# Editing a nanobody against a Dabb family protein

We start with a 123-residue nanobody and its target, a Dabb family protein from Desulfomicrobiaceae. All the structures and binding effects here come from computer prediction, not from experiments.

The target: MIGHIVMWTLKPEVDGKSAAENAAVMKSMLDALPTAIDVIQDFHVSTRMMATNMEVEVLLFSTFATEEDLDAYQRHPEHQKCVDFIRSVVASRKFVDYHF

The starting nanobody: QVQLQESGGGLVQPGGSLRLSCAASGDFDSIQTVGWYRQAPGHQRELVAVKLSLLGPSYTESVKGRFTISRDNARKMVYLQMNSLKPEDTAVYYCNARGVNTERIRVRREDYWGQGTQVTVSS

Backbone model:
């Protein structure tokens, strides 16, 4: 099993939209991906951090059966559409891919 | 639960247009993805158009620039505008709706289909 965790911070404003507004759009786009990408096992996007010692505005938790499945997810055309939007609004990205 | 009902199919000449409609009933607000599929006799059902939430639509190559998918959440409707129709577009067209339960971490997919509507393009 493969875990894939991503944490983003957002630009304060892009084209008149705040970071909070763009986080909501980002969550809506990401939440649709499991309907098109069958290799996703577990998937959760949060914009509501309870507590953190890091700067995190959007968190993704996801799991995949194999490394090949994670690669298929990352290469999927619908995922690429999400990446295009995310690049336009993201200030920083950190991630962890791990075995379990 | 979501139920889907297609309408707007029929017989049309090559180069003509049709607009397919798909009326949804039930919990349409829980649906992230809508699509149209088609099946010709002796062929597998194939994707025609799909639209995920706020993402731009995707189309199979043979219909790009001729077909347009749209969704009206207020009316609980999905549409397929089909322009410049060709004999190769002859098939039964199916409306599709997909959702995932976002209350759980484990992905649980829900997949709903209409009964289909016949489109026939012939001279």
């Amino acid at each position: 099993m493969i875990g894939h965790i991503v944490m983003w911070t957002l630009k304060p404003e892009v084209d008149g939209k705040s970071a909070a507004e763009n986080a909501a759009v980002m969550k809506s786009m990401l939440d649709a991906l499991p309907t098109a990408i069958d290799v996703i096992q577990d998937f959760h996007v949060s914009t509501r951090m309870m507590a953190t010692n890091m700067e995190v505005e959007v968190l993704l938790f996801s799991t995949f059966a194999t490394e090949e499945d994670l690669d298929a997810y990352q290469r999927h055309p619908e995922h690429q559409k999400c990446v295009d939007f995310i690049r336009s609004v993201v200030a920083s990205r950190k991630f962890v891919d791990y075995h379990f | 639960q979501v139920q889907l009902q297609e309408s707007g199919g029929g017989l049309v000449q090559p180069g003509g247009s049709l607009r397919l409609s798909c009326a949804a009933s039930g919990d349409f607000d829980s649906i992230q993805t809508v699509g149209w599929y088609r099946q010709a006799p002796g062929h597998q059902r194939e994707l025609v158009a799909v639209k995920l939430s706020l993402l731009g639509p995707s189309y199979t190559e043979s219909v790009k620039g001729r077909f347009t998918i749209s969704r009206d959440n207020a009316r609980k409707m999905v549409y397929l505008q089909m322009n410049s129709l060709k004999p190769e577009d002859t098939a039964v067209y199916y409306c599709n709706a997909r959702g995932v339960n976002t209350e759980r971490i484990r992905v649980r997919r829900e997949d709903y289909w209409g009964q289909g509507t016949q489109v026939t393009v012939s001279s």

Numbering runs sequentially along each chain, not by an antibody scheme. The nanobody's CDR2 lies against two target helices, one carrying Ser28 to Ala36 and the other Glu78 to Cys82. CDR1 touches the first helix, and CDR3 reaches past it to pair, backbone to backbone, with the target strand at Gln41 and Phe43. Each trial edits the best design so far, which we call the incumbent.

## Trial 1: L52Y

With L52Y applied, predicted binding drops sharply. The binder's Leu52, in CDR2, packs against the target's Ala32, Leu33, Ala36 and Glu78, whereas the tyrosine variant has no reliable pose. This mostly nonpolar niche probably cannot take a large ring with a hydroxyl.

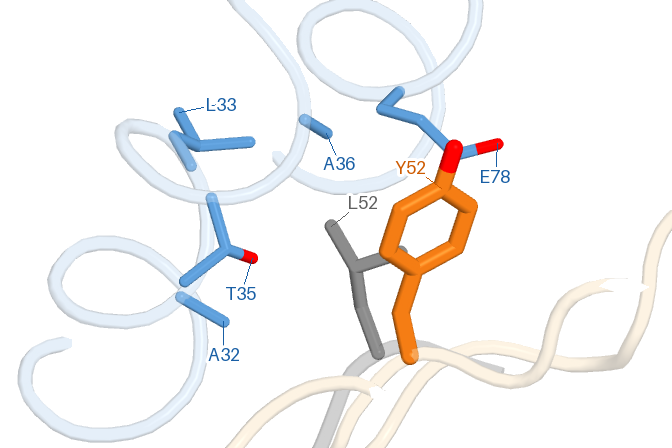
L52Y near target Ala32, Leu33, Ala36 and Glu78, with the old side chain gray, the new one orange and target residues blue. Dashes in these pictures mark polar contacts in a single prediction; only those that persist from model to model count as bonds in the text.

## Trial 2: R104S

The binder bearing R104S is predicted to engage the target more tightly, and it becomes the incumbent. Arginine and serine alike only graze the target's Phe43 from this CDR3 position, so the contacts do not explain the gain.

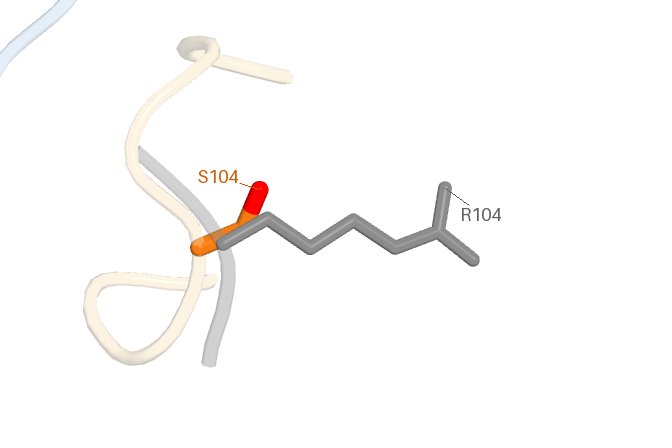
R104S, with no target residue near enough to be drawn.

## Trial 3: S53H, G56P and R109Y

The binder bearing S53H, G56P and R109Y falls far short of the incumbent in the prediction, with no dependable pose. In the incumbent, Ser53 hydrogen-bonds to the target's Ser28, the Gly56 backbone to its Lys81, and Arg109 to its backbone at Pro34, Ile37, Asp38 and Ile40. Proline could distort CDR2, but we cannot single out one edit.

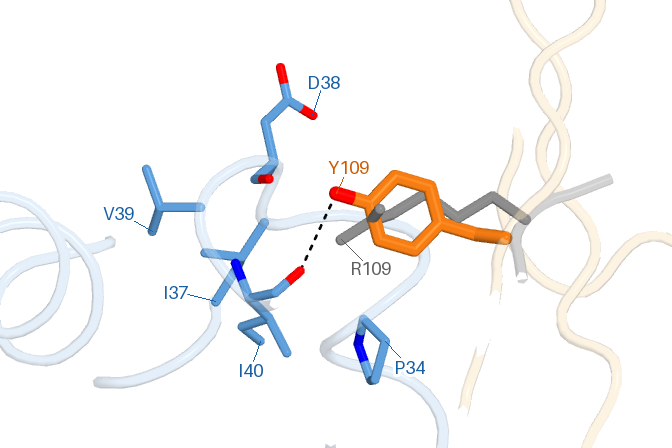
R109Y beside target Pro34 and Ile37 to Ile40.

## Trial 4: S53T

Our calculations indicate that S53T disfavors complex formation. The binder's Ser53 hydrogen-bonds to the side chain and backbone of target Ser28; threonine loses those bonds and merely brushes Met29 and Ala32. Binder Thr33 and Thr102 also stop packing on target Thr35 and Asp31, respectively. Branching so near the backbone may misdirect the hydroxyl.

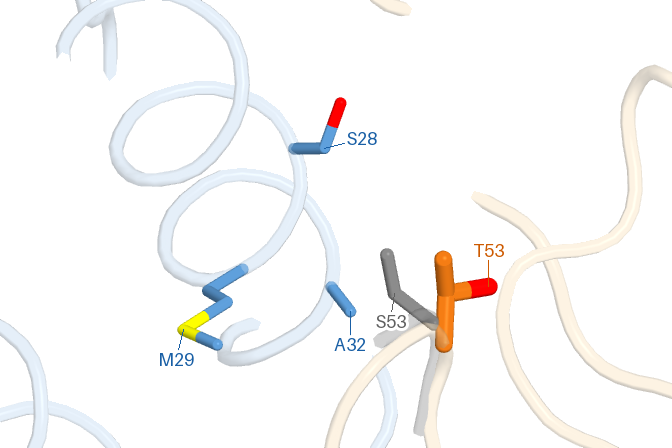
S53T beside target Ser28, Met29 and Ala32.

## Trial 5: S58T

My guess, from the prediction, is that S58T strengthens binding, so we carry it forward with R104S. At this CDR2 position, both serine and threonine hydrogen-bond to the target's Glu78 and Lys81. With the contacts unchanged, one possible explanation is that threonine holds its hydroxyl more steadily.

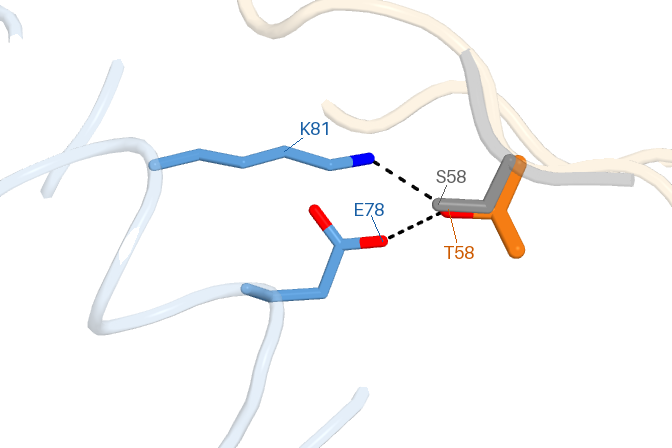
S58T beside target Glu78 and Lys81.

## Trial 6: G99K

The G99K variant is predicted to be much less able to bind. Glycine and lysine both only skim the target's Thr35 from CDR3. Elsewhere, binder Gln32 gains contacts with target Asp31 and Thr35, while binder Thr102 loses its packing on Asp31. These shifts hardly explain so large a drop; perhaps the loop needs glycine's flexibility.

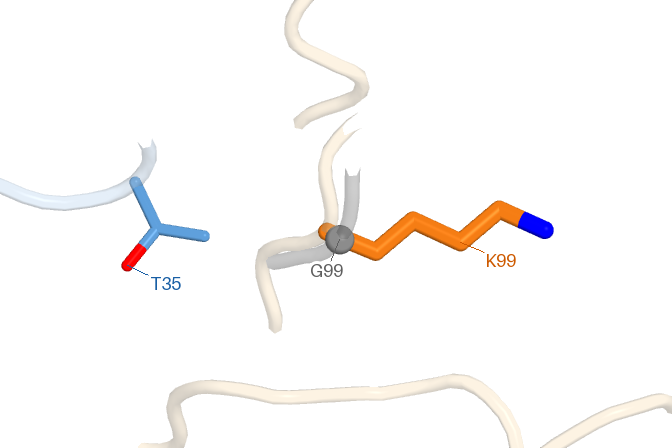
G99K beside target Thr35.

## Trial 7: V50I

With V50I applied, modelled binding is roughly maintained, and the incumbent stays. Valine and isoleucine both make only glancing contact with the target's Glu78, so the extra carbon in CDR2 seems to have little to do.

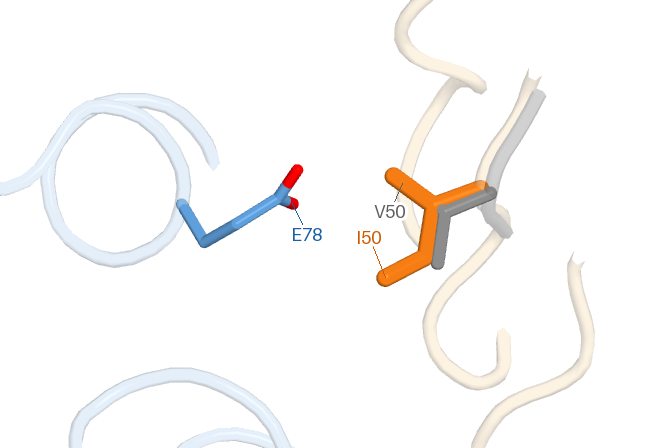
V50I beside target Glu78.

## Trial 8: T102H

The binder bearing T102H is expected to engage the target less tightly than the incumbent does. Thr102, in CDR3, packs on the target's Asp31, and its backbone hydrogen-bonds to target His44. Histidine keeps the packing but trades that bond for one to the Asp31 backbone, apparently a poor exchange.

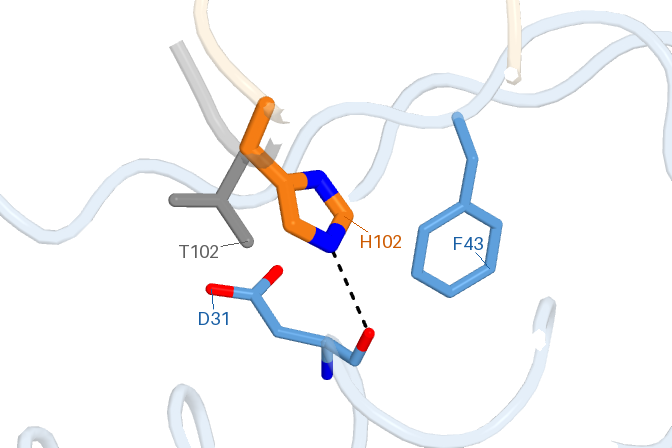
T102H beside target Asp31 and Phe43.

## Trial 9: L55M, T58W and R98Q

The binder bearing L55M, T58W and R98Q badly underperforms the incumbent in the calculation, and cannot be placed with confidence. In the incumbent, Leu55 packs on target Met29, Lys81 and Cys82, Thr58 bonds to target Glu78 and Lys81, and Arg98 rests on target Thr35. Swapping a small hydroxyl side chain for tryptophan is a plausible culprit, but nothing isolates it.

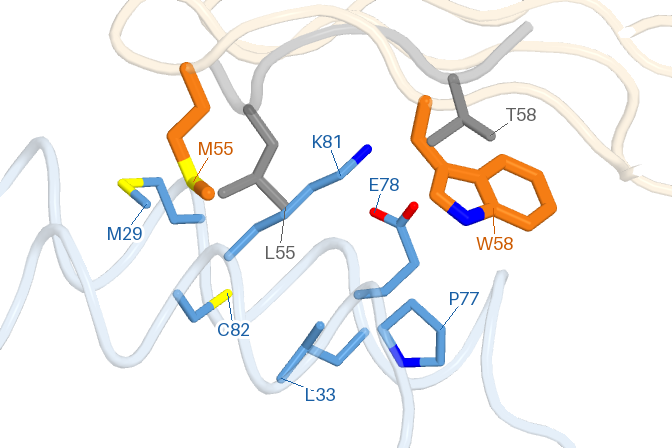
L55M and T58W near target Met29, Leu33, Glu78, Lys81 and Cys82.

## Trial 10: V100T

Our calculations indicate that V100T is about neutral toward complex formation, so it is not kept. Threonine packs on the target's Pro34 and Thr35 just as valine does, and binder Val107 picks up contact with target Phe43. The two side chains share a shape, which may matter more than polarity at this CDR3 position.

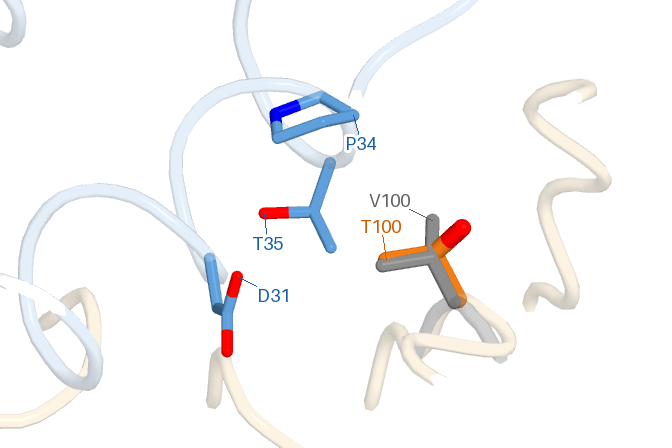
V100T beside target Asp31, Pro34 and Thr35.

## Trial 11: V107I

Going by the prediction, my guess is that V107I greatly weakens binding. The binder's Val107 packs on target Pro34, Gln41 and Asp42, and pairs its backbone with that of Gln41. With isoleucine, no trustworthy pose emerges. The fit may be so close that one more carbon upsets the strand pairing.

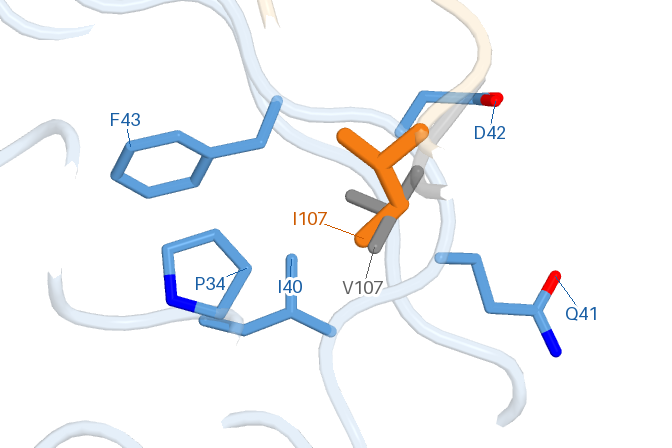
V107I beside target Pro34 and Ile40 to Phe43.

## Trial 12: S53T

The S53T variant, now built on an incumbent carrying S58T, is again predicted to be less able to bind. Serine's hydrogen bonds to the target's Ser28 give way to faint contact with Ser28, Met29 and Ala32. Simply having a hydroxyl here does not seem to be enough.

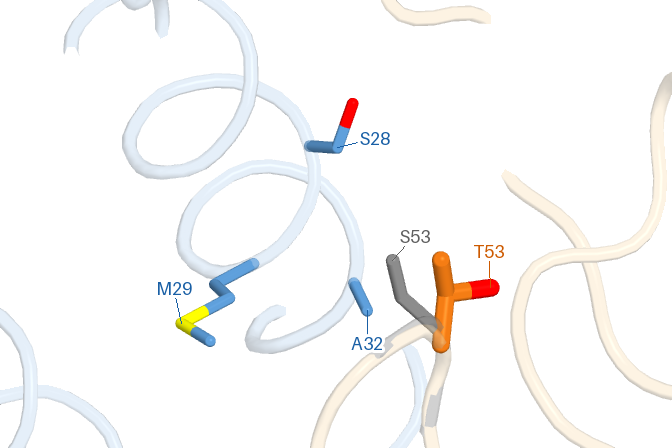
S53T beside target Ser28, Met29 and Ala32.

## Trial 13: R106Q

With R106Q applied, predicted binding is greatly reduced. The binder's Arg106, in CDR3, forms a salt bridge with the target's Asp42, and the glutamine variant has no convincing pose. Glutamine is polar but shorter and uncharged, which suggests that the charge pair helps secure the loop.

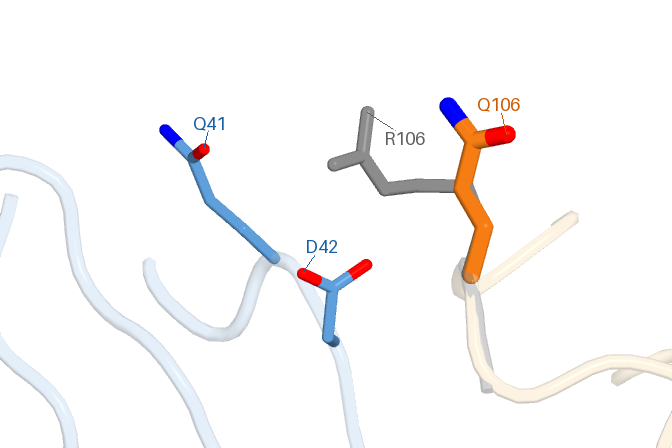
R106Q beside target Gln41 and Asp42.

## Trial 14: R109P

The binder bearing R109P is modelled to engage the target about as tightly as the incumbent, which stays. Arg109 hydrogen-bonds to the target backbone at Pro34, Ile37, Asp38 and Ile40, and forms a salt bridge with Asp38. Proline gives all this up and only grazes Pro34. Perhaps those bonds just repay the cost of shedding water, or proline compensates by stiffening CDR3.

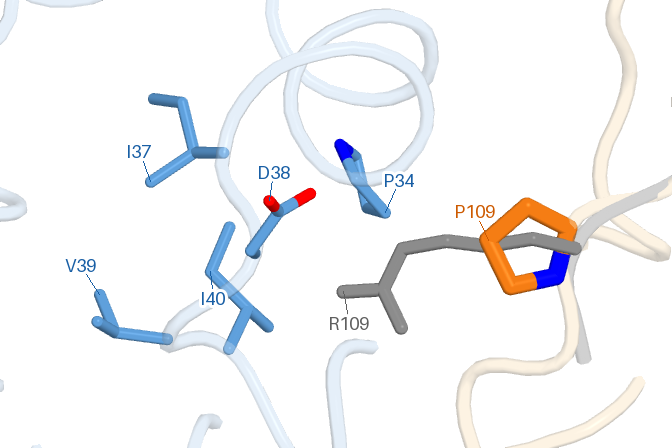
R109P beside target Pro34 and Ile37 to Ile40.

## Trial 15: L52F, R106S and V107S

The binder bearing L52F, R106S and V107S is computed to perform far below the incumbent, without a credible pose. The edits put a ring where Leu52 meets the target helices, remove the charge facing target Asp42, and shrink the side chain against target Pro34. Each position has already proved sensitive, so any of them could be responsible.

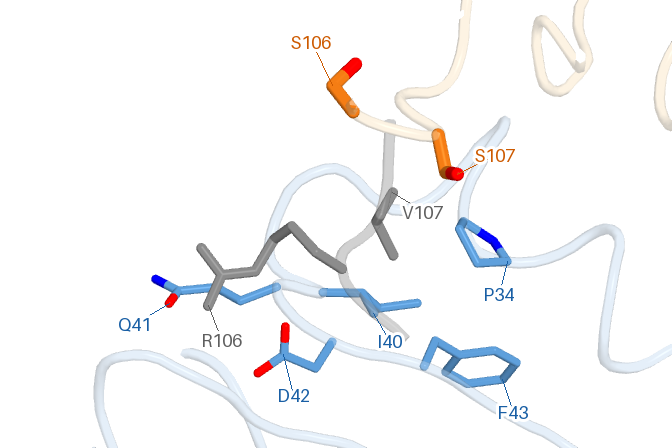
V107S and R106S laid onto the earlier design's pose, beside target Pro34 and Ile40 to Phe43.

## Trial 16: T58R

Our calculations indicate that T58R strongly disfavors complex formation, leaving the pose uncertain. Arginine might seem a natural partner for the target's Glu78, but the binder's Thr58 also bonds to target Lys81. A small hydroxyl can serve both, whereas a long, positive side chain may crowd the site and repel the lysine.

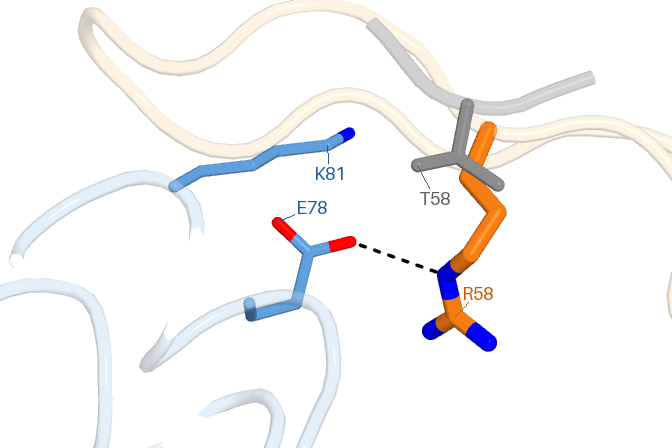
T58R beside target Glu78 and Lys81.

## Trial 17: V50I, S53Q and G56R

My guess from the modelling is that V50I, S53Q and G56R together strengthen binding, and all join the incumbent. Binder Ile50 still only brushes target Glu78. Gln53 keeps serine's hydrogen bonds to target Ser28 and adds packing on Ser28 and Ala32. Arg56 keeps glycine's backbone bond to target Lys81 and packs against it, despite their like charges. Since V50I alone was neutral, the new packing is a plausible cause, though we cannot divide the credit.

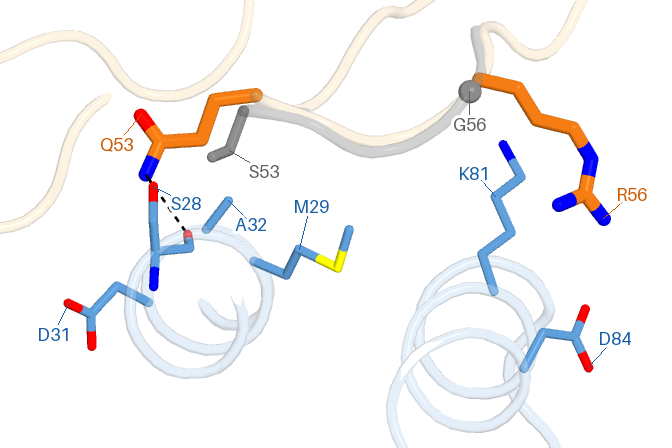
S53Q and G56R near target Ser28, Ala32, Lys81 and Asp84.

## Trial 18: R106N

The R106N variant is expected to be far less able to bind. The salt bridge to the target's Asp42 disappears, and asparagine scarcely reaches Gln41 and Asp42. Binder Thr33 also loses its packing on target Thr35. As with glutamine, a neutral amide appears to be no substitute for arginine.

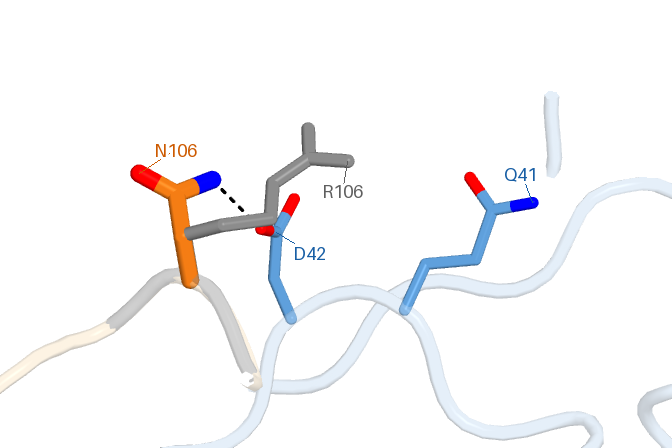
R106N beside target Gln41 and Asp42.

## Trial 19: P57D

With P57D applied, computed binding falls steeply and no pose is reliable. The binder's Pro57 has only marginal contact with target Lys81, so lost contacts explain little. Aspartate could in principle attract that lysine, but proline's more likely job is to hold CDR2 in shape.

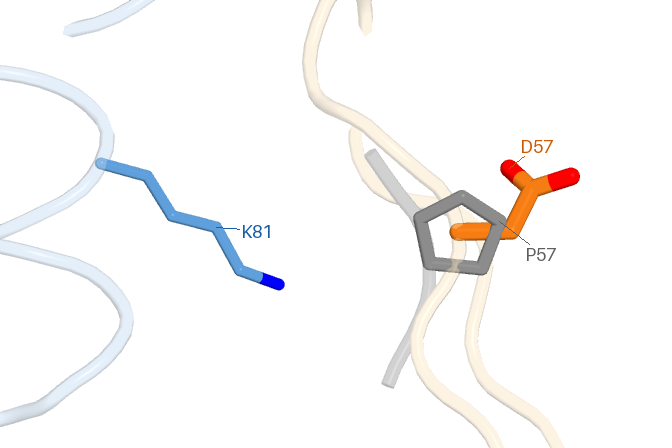
P57D beside target Lys81.

## The final design

The best design overall comes from trial 17 and carries V50I, S53Q, G56R, S58T and R104S. It is predicted to bind far better than the starting nanobody, with a confidently modelled interface.

Its sequence: QVQLQESGGGLVQPGGSLRLSCAASGDFDSIQTVGWYRQAPGHQRELVAIKLQLLRPTYTESVKGRFTISRDNARKMVYLQMNSLKPEDTAVYYCNARGVNTESIRVRREDYWGQGTQVTVSS

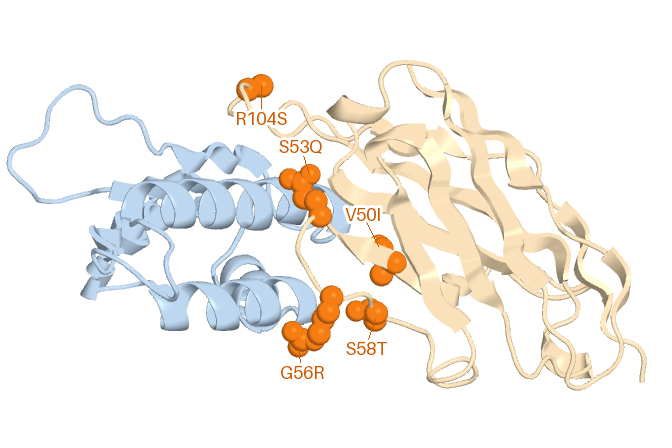
The final complex, with the target pale blue, the binder pale orange and side chains that differ from the start as orange spheres.

## What this target wants

Along the target helices, the predictions favor leucine at binder position 52 and a small hydroxyl side chain at 58, preferably threonine, to meet target Glu78 and Lys81. Position 53 does best when it hydrogen-bonds to target Ser28, as serine and glutamine do and threonine does not. The best design also has arginine at 56, introduced only in combination, and leucines at 54 and 55 against target Met29, neither tested alone.

Along the target strand, they favor arginine at binder position 106 for Asp42 and valine at 107. Binder Ile105, never edited, shares the backbone pairing. Nearby, threonine is preferred to histidine at 102, and serine to arginine at 104.

The predictions argue against extra bulk at binder positions 52, 58 and 107, against neutral residues at 106, and for keeping Pro57 and Gly99, which may shape the loops. They tolerate similar side chains at 50 and 100, and even proline at 109, so a residue's contacts alone do not tell us how much it matters.